Changing a minibinder against a Rickettsia threonine dehydratase-like protein

A tryptophan on one of the target's helices was the landmark of this site, set among aromatic and aliphatic side chains with a β-strand running nearby. The target was the threonine dehydratase-like protein of Rickettsia bellii, possibly just one domain of it, and the binder was an 86-residue minibinder.

Target sequence: MQQLGFSPDAIFVSCGGGGLISGFYLAKELISPTSLLIGSEPLSANDAYLSVKNNDIFRFENLPSTIADGLKTLSVSARTFEYLKKLNHFYLAEEYEIYYWTAWLTHLLKVICEPSSSINMVSVVNWLKTQTTPKKLLVLISGGNTNPILYNEL

Starting binder sequence: HLRVRVEEDDDGVVTVTADDDPDLSIASEPIDDGGRWVRLLRLRVGGHDIVLVYPSVDDDPMVDDLEEFAIAAMEFIREFARRLRQ

All structures and binding effects here were model predictions, and experiments might show something different.

At the start, the binder's fifth strand, from His48 to Tyr54, paired with the target's strand through backbone hydrogen bonds to Lys135, Leu137, Val139 and Ile141. The binder's helix lay across the target's helices, placing its Phe76 against that tryptophan, Trp104, and its Phe80 against the target's Trp101, Met121, Val124 and Val125. Each step changed only the binder, beginning from the running best, which at first was the starting design.

Relative to the running best, Leu84→Ile did not appreciably alter the predicted association with the target. Near the end of the binder's helix, isoleucine met the target's Val125 and Leu128 just as leucine had. This greasy patch seemed indifferent to where the side chain branched, and leucine stayed.

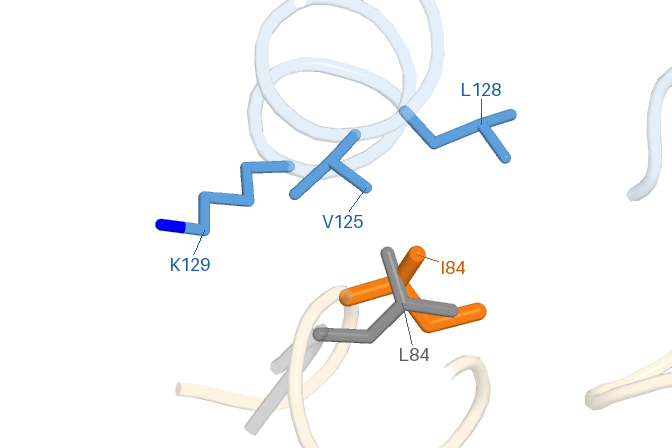
Leu84→Ile beside the target's Val125, Leu128 and Lys129, with the old side chain gray, the new one orange and target residues blue. These views use one predicted model apiece and draw its polar contacts as dashes; the discussion ignores those that don't recur across predictions.

The short version for His48→Val was worse predicted binding. At the start of the pairing strand, histidine had touched the target's Leu128, Pro134 and Lys135 and hydrogen-bonded to the Lys135 backbone. Valine, short and nonpolar, reached only Leu128. The binder's Gly47 picked up a backbone bond to that lysine, apparently too little compensation, and the change was dropped.

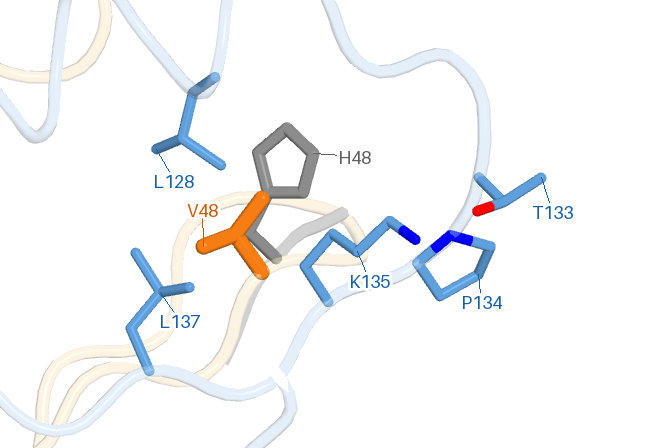
His48→Val with the target's Leu128, Pro134 and Lys135.

Glu79→Arg gave essentially no change in computed binding. From the binder's helix, glutamate had hydrogen-bonded to the target's Tyr100 and rested against both it and Trp104. Arginine kept only the tryptophan contact, suggesting that the bond was dispensable or that small gains elsewhere offset its loss. Glutamate was retained.

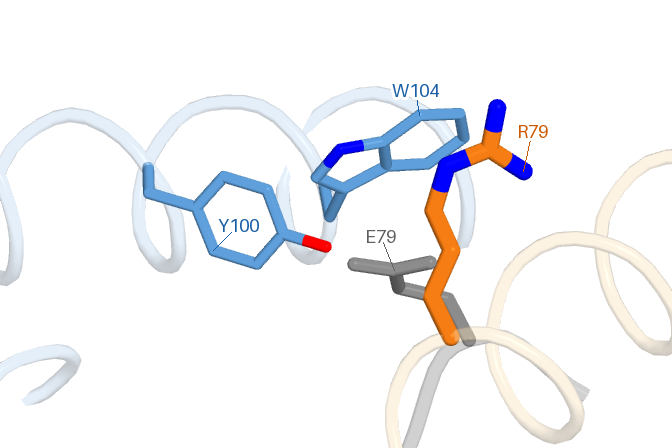
Glu79→Arg with the target's Tyr100 and Trp104.

Under Leu41→Ile, the modelled interface became neither stronger nor weaker. Both isomers reached from the binder's fourth strand to the target's Leu108 and Leu109. With the same hydrophobic volume meeting the same partners, there was probably little to gain, and the running best stood.

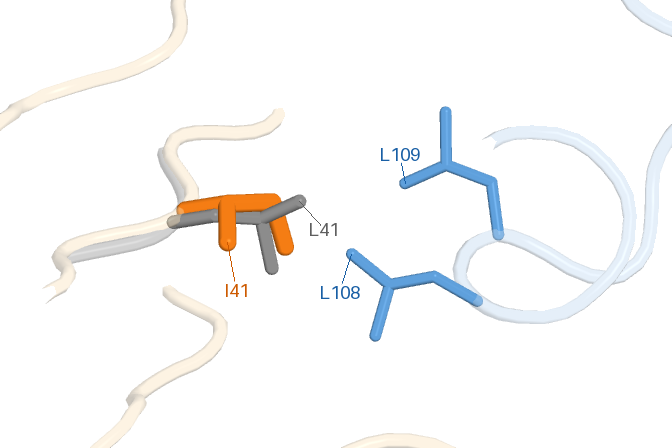
Leu41→Ile against the target's Leu108 and Leu109.

Arg42→Lys/Glu68→Arg amounted to a neutral pair of changes for predicted binding. On the fourth strand, Arg42 had only grazed the target's Leu4, and lysine found no steady partner. On the helix, Glu68 gave up its salt bridge with the target's Lys110. The incoming arginine put like charges together but hydrogen-bonded to the target's backbone at His107 and Leu108, while the binder's Asp64 took over the salt bridge. Gains and losses may have cancelled, and neither change was kept.

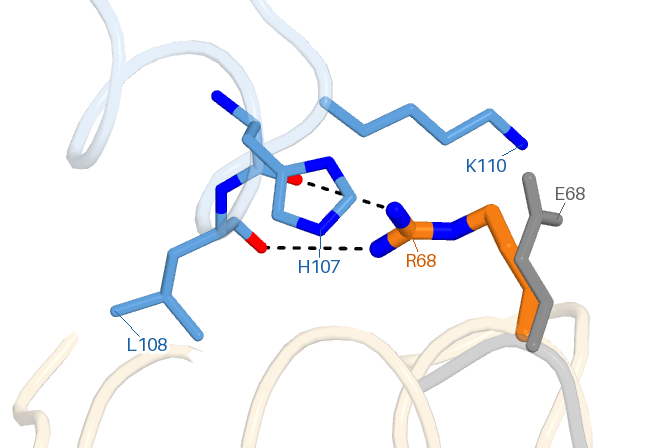
Glu68→Arg with the target's His107, Leu108 and Lys110.

For this binder, His48→Tyr was predicted to hinder binding. Tyrosine still touched the target's Leu128 and Lys135 but, like valine, lost Pro134 and the side-chain bond to the Lys135 backbone. I would infer that a ring alone was not enough, and that the compact imidazole placed its polar atom where this stretch of backbone could use it. Histidine stayed.

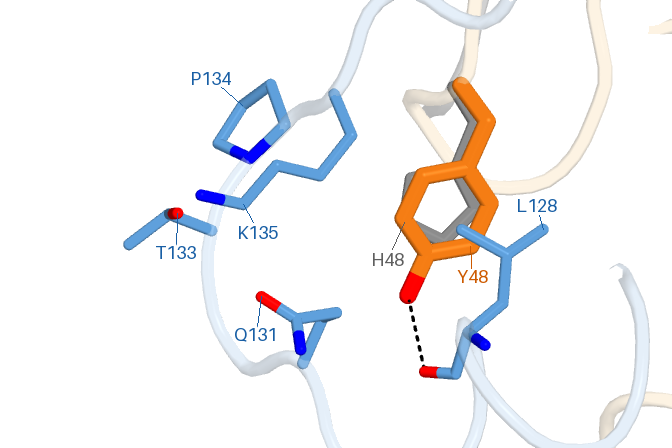
His48→Tyr with the target's Leu128, Pro134 and Lys135.

Ile50→Phe left the computed association about where the running best had it. Isoleucine, on the pairing strand, had touched the target's Leu137, and the larger ring added Val124 and Leu128. The binder's Phe80 meanwhile lost the target's Val125, so the extra bulk may simply have redistributed the packing. It was not adopted.

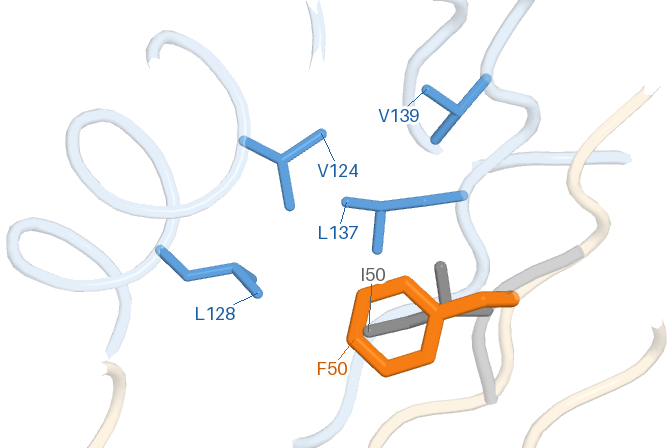
Ile50→Phe among the target's Val124, Leu128, Leu137 and Val139.

For Ala73→Val/Arg83→Met, both on the helix, the prediction in short was worse binding. Valine turned a glancing contact with the target's Leu108 into a steady one. Methionine kept the target's Trp101 and added Val125, but lost arginine's hydrogen bond and packing with Tyr100. The binder's Ile26 and Arg39 also came away from the target's Leu108 and Leu109, respectively. Either crowding or the lost polar contact could have been responsible, and both changes were discarded.

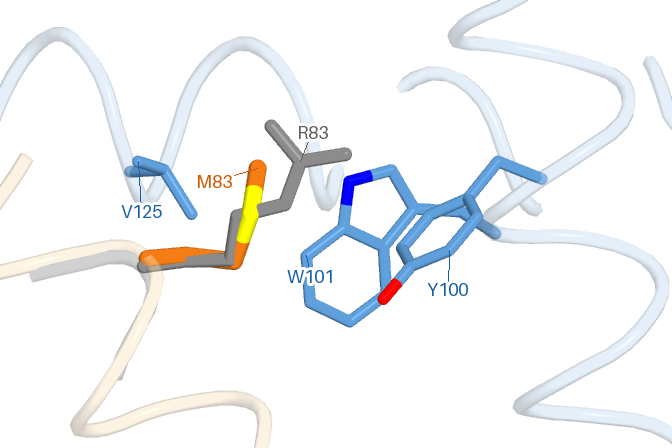
Arg83→Met with the target's Tyr100, Trp101 and Val125.

Leu41→Phe made a binder predicted to be about as good as before. The ring met the same two target leucines, Leu108 and Leu109, while the binder's Arg39 lost its hold on the latter. Leucine, isoleucine and phenylalanine had now fared alike, suggesting a position tolerant of hydrophobic shape. Leucine remained.

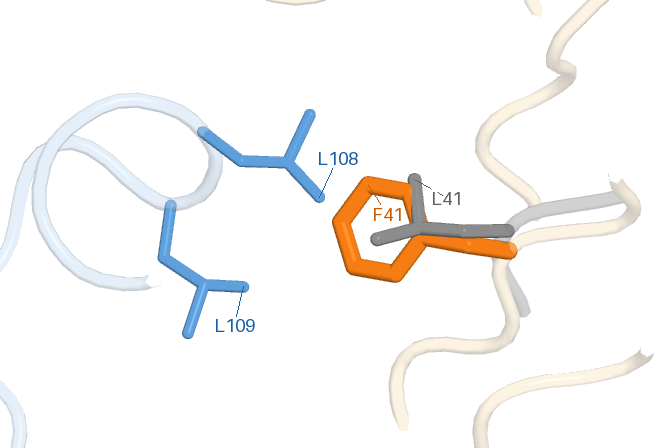
Leu41→Phe against the target's Leu108 and Leu109.

With Glu68→Asp/Phe69→Val, the modelled interface grew weaker. The shorter acid scarcely reached the target's Lys110, so the salt bridge went, and valine lost phenylalanine's light touch on the target's Leu108. The binder's Ile26 and Arg39 lost packing nearby too. Shortening two adjacent helix residues perhaps loosened this corner, though this step could not apportion the blame. The pair was dropped.

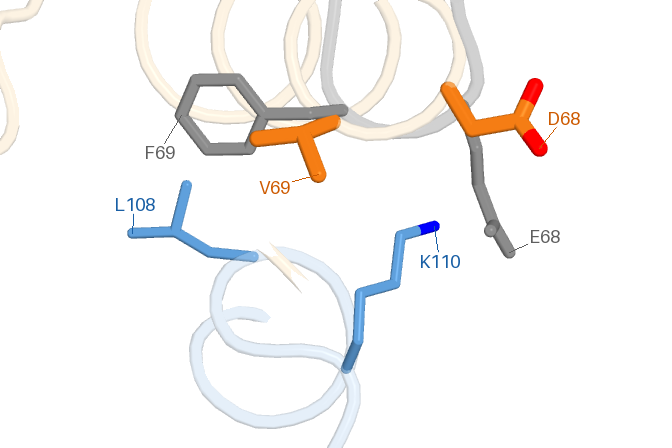
Glu68→Asp/Phe69→Val near the target's Leu108 and Lys110.

Val51→Phe could be thought of as neutral for predicted binding. In the middle of the pairing strand, phenylalanine preserved the backbone bonds to the target's Leu137 and Val139 but lost valine's side-chain contact with Leu138. The main chain probably did most of the work here, and valine was kept.

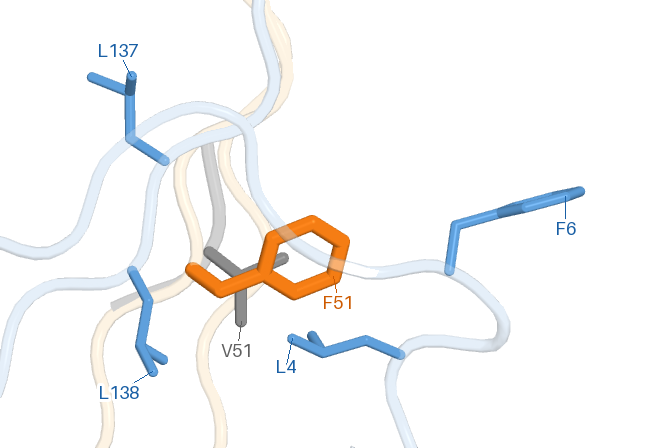
Val51→Phe with the target's Leu4, Phe6, Leu137 and Leu138.

Arg42→Leu was binding-neutral in the model. Arginine had been making only a marginal contact with the target's Leu4, and leucine made no lasting one. In this design there was seemingly little to lose at the position, and arginine stayed.

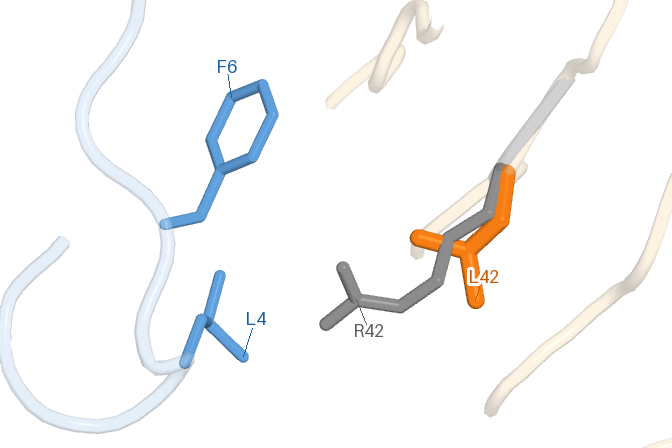
Arg42→Leu near the target's Leu4 and Phe6.

Against the running best, Glu68→Asp alone did not noticeably shift the predicted association. This time aspartate held the salt bridge to the target's Lys110. The shorter acid was therefore tolerable, which pointed to Phe69→Val, alone or in combination, as the source of the earlier loss. Glutamate was left in place.

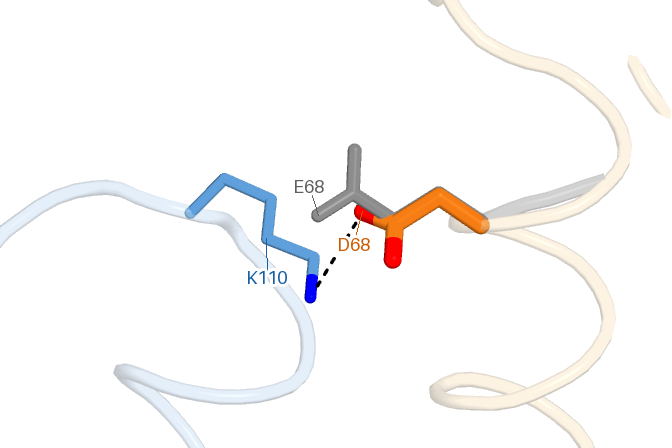
Glu68→Asp facing the target's Lys110.

The short account of Tyr54→Leu was better predicted binding. At the far end of the pairing strand, tyrosine had touched the target's Leu109, Val111 and Ile141. Leucine kept Leu109 and Ile141, and the binder's Pro55 came against Ile141 as well, although its Arg39 and Leu41 lost contacts. A smaller aliphatic side chain may have seated more comfortably among these nonpolar residues, but the contacts alone did not explain the gain. This design became the running best.

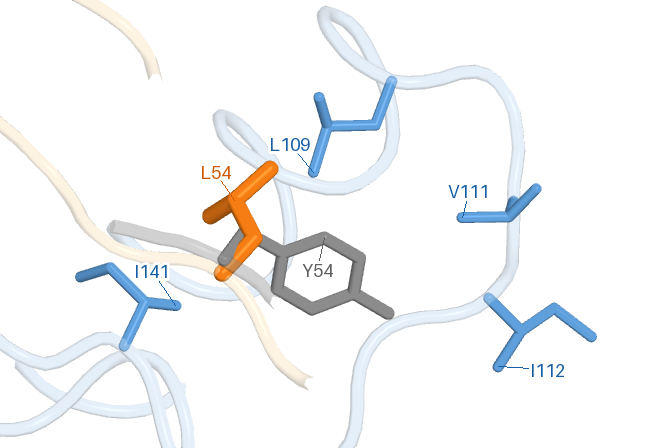
Tyr54→Leu with the target's Leu109, Val111 and Ile141.

Ile26→Asp/Glu75→Ile produced a far worse binder by prediction. Ile26, on the third strand, had leaned against the target's Leu108, and aspartate lost that contact. On the helix, isoleucine still met the target's Trp104 but could not replace glutamate's hydrogen bond to His107, which the binder's Ala72 also stopped touching. A charge is costly beside a hydrophobic patch, so the aspartate was a plausible culprit, though it was never tried alone. Neither change was carried forward.

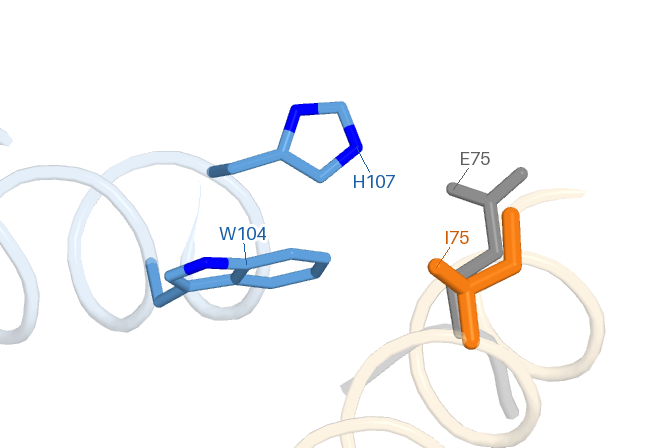
Glu75→Ile with the target's Trp104 and His107.

Under Asp33→Ile/Asp49→Glu, the interface was predicted to become stronger. Asp33, on the third strand, had sat close to the like charge of the target's Glu153, whereas isoleucine made simple contact with it. On the pairing strand, glutamate kept the backbone bonds to the target's Lys135 and Leu137, and its side chain traded Lys136 for Phe6. The binder's Ile31 also reached the target's Gln3, and its Ile50 reached Leu128. Relief of repulsion was an attractive explanation, but the two changes were not separated. Both entered the new running best.

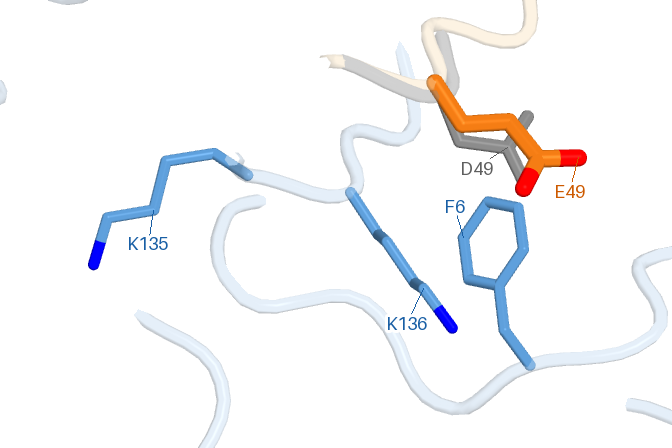
Asp49→Glu with the target's Phe6, Lys135 and Lys136.

Arg42→Gln was a downgrade to predicted binding. In the current running best, arginine hydrogen-bonded to the target's backbone at Gln3 and Leu4. Glutamine made no steady contact, and the recently gained contacts of the binder's Ile31, Glu49 and Ile50 vanished. Lysine and leucine had been tolerated when arginine was hardly engaged, so its long reach to the backbone probably mattered only in this newer setting. Arginine was retained.

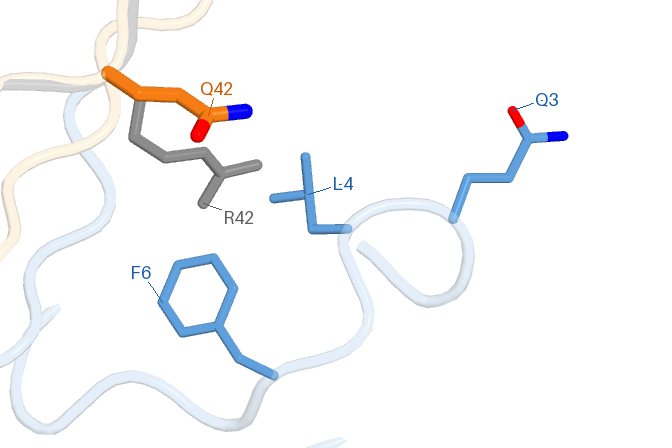
Arg42→Gln near the target's Gln3, Leu4 and Phe6.

Val53→His/Ser56→Val hindered binding in the model. Histidine maintained the strand's backbone bonds to the target's Val139 and Ile141 and still touched Leu140, but lost valine's contact with Leu138. Position 56, in a binder loop, had no steady partner either way. A polar ring may have suited the two target leucines poorly, though an indirect effect of the loop change could not be excluded. The pair was set aside.

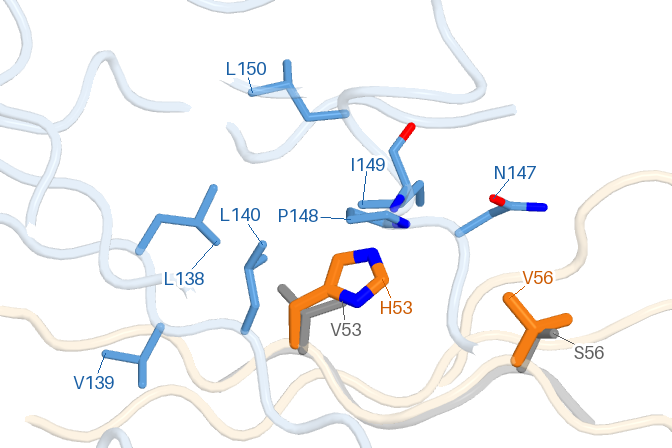
Val53→His/Ser56→Val with the target's Leu138, Val139 and Leu140.

Compared with the running best, Glu75→Pro/Leu84→Val left the predicted association much the same. Valine kept leucine's contacts with the target's Val125 and Leu128. Proline still touched the target's Trp104 but lost the hydrogen bond to His107. That bond thus seemed dispensable, adding to the suspicion of Ile26→Asp in the earlier large loss. Proline usually strains a helix, so I would treat this tolerance cautiously. Neither change was kept.

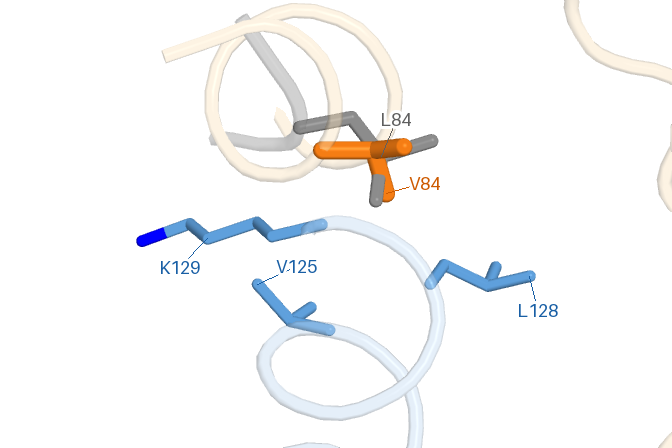
Leu84→Val beside the target's Val125, Leu128 and Lys129.

The best design overall carried Asp33→Ile/Asp49→Glu/Tyr54→Leu. It was predicted to bind far better than the starting design, with a confidently modelled interface.

Final binder sequence: HLRVRVEEDDDGVVTVTADDDPDLSIASEPIDIGGRWVRLLRLRVGGHEIVLVLPSVDDDPMVDDLEEFAIAAMEFIREFARRLRQ

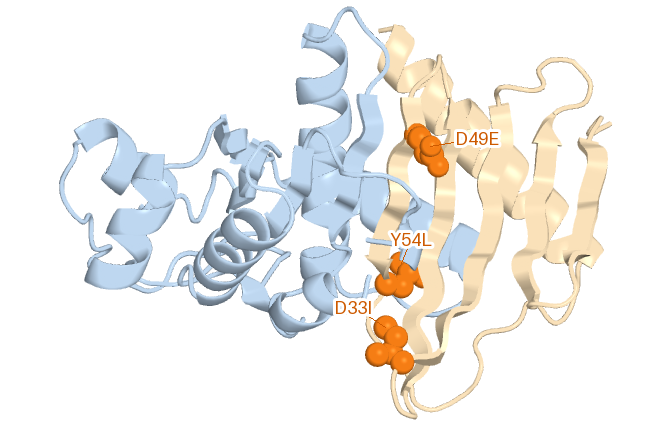
The whole final complex, with the target pale blue, the binder pale orange and the side chains that differ from the start as orange spheres.

For this target, the predictions favored a binder strand paired with the target's Lys135 to Ile141, alongside a helix covering the tryptophans. On that strand they favored histidine at 48 for its bond to the target's backbone, and aliphatic residues from 50 to 54, notably leucine over tyrosine at 54. On the helix, Phe76 and Phe80 formed the hydrophobic center, though neither was varied, and leucine, isoleucine or valine served at 84. Glutamate at 49 and isoleucine at 33, the latter facing the target's Glu153, were favored as a pair, and with them came a preference for arginine at 42, reaching the backbone of the target's Gln3 and Leu4.

The predictions argued against replacing the binder's His48 with valine or tyrosine, or shortening an engaged Arg42. Less certainly, because the changes came in pairs, they supported keeping the binder's Ile26 and Phe69 by the target's Leu108, its Arg83 by the target's Tyr100, and a nonpolar residue at 53. Charge beside the target's Leu108 looked especially worth avoiding, and larger rings at binder positions 41, 50 and 51 brought no predicted benefit.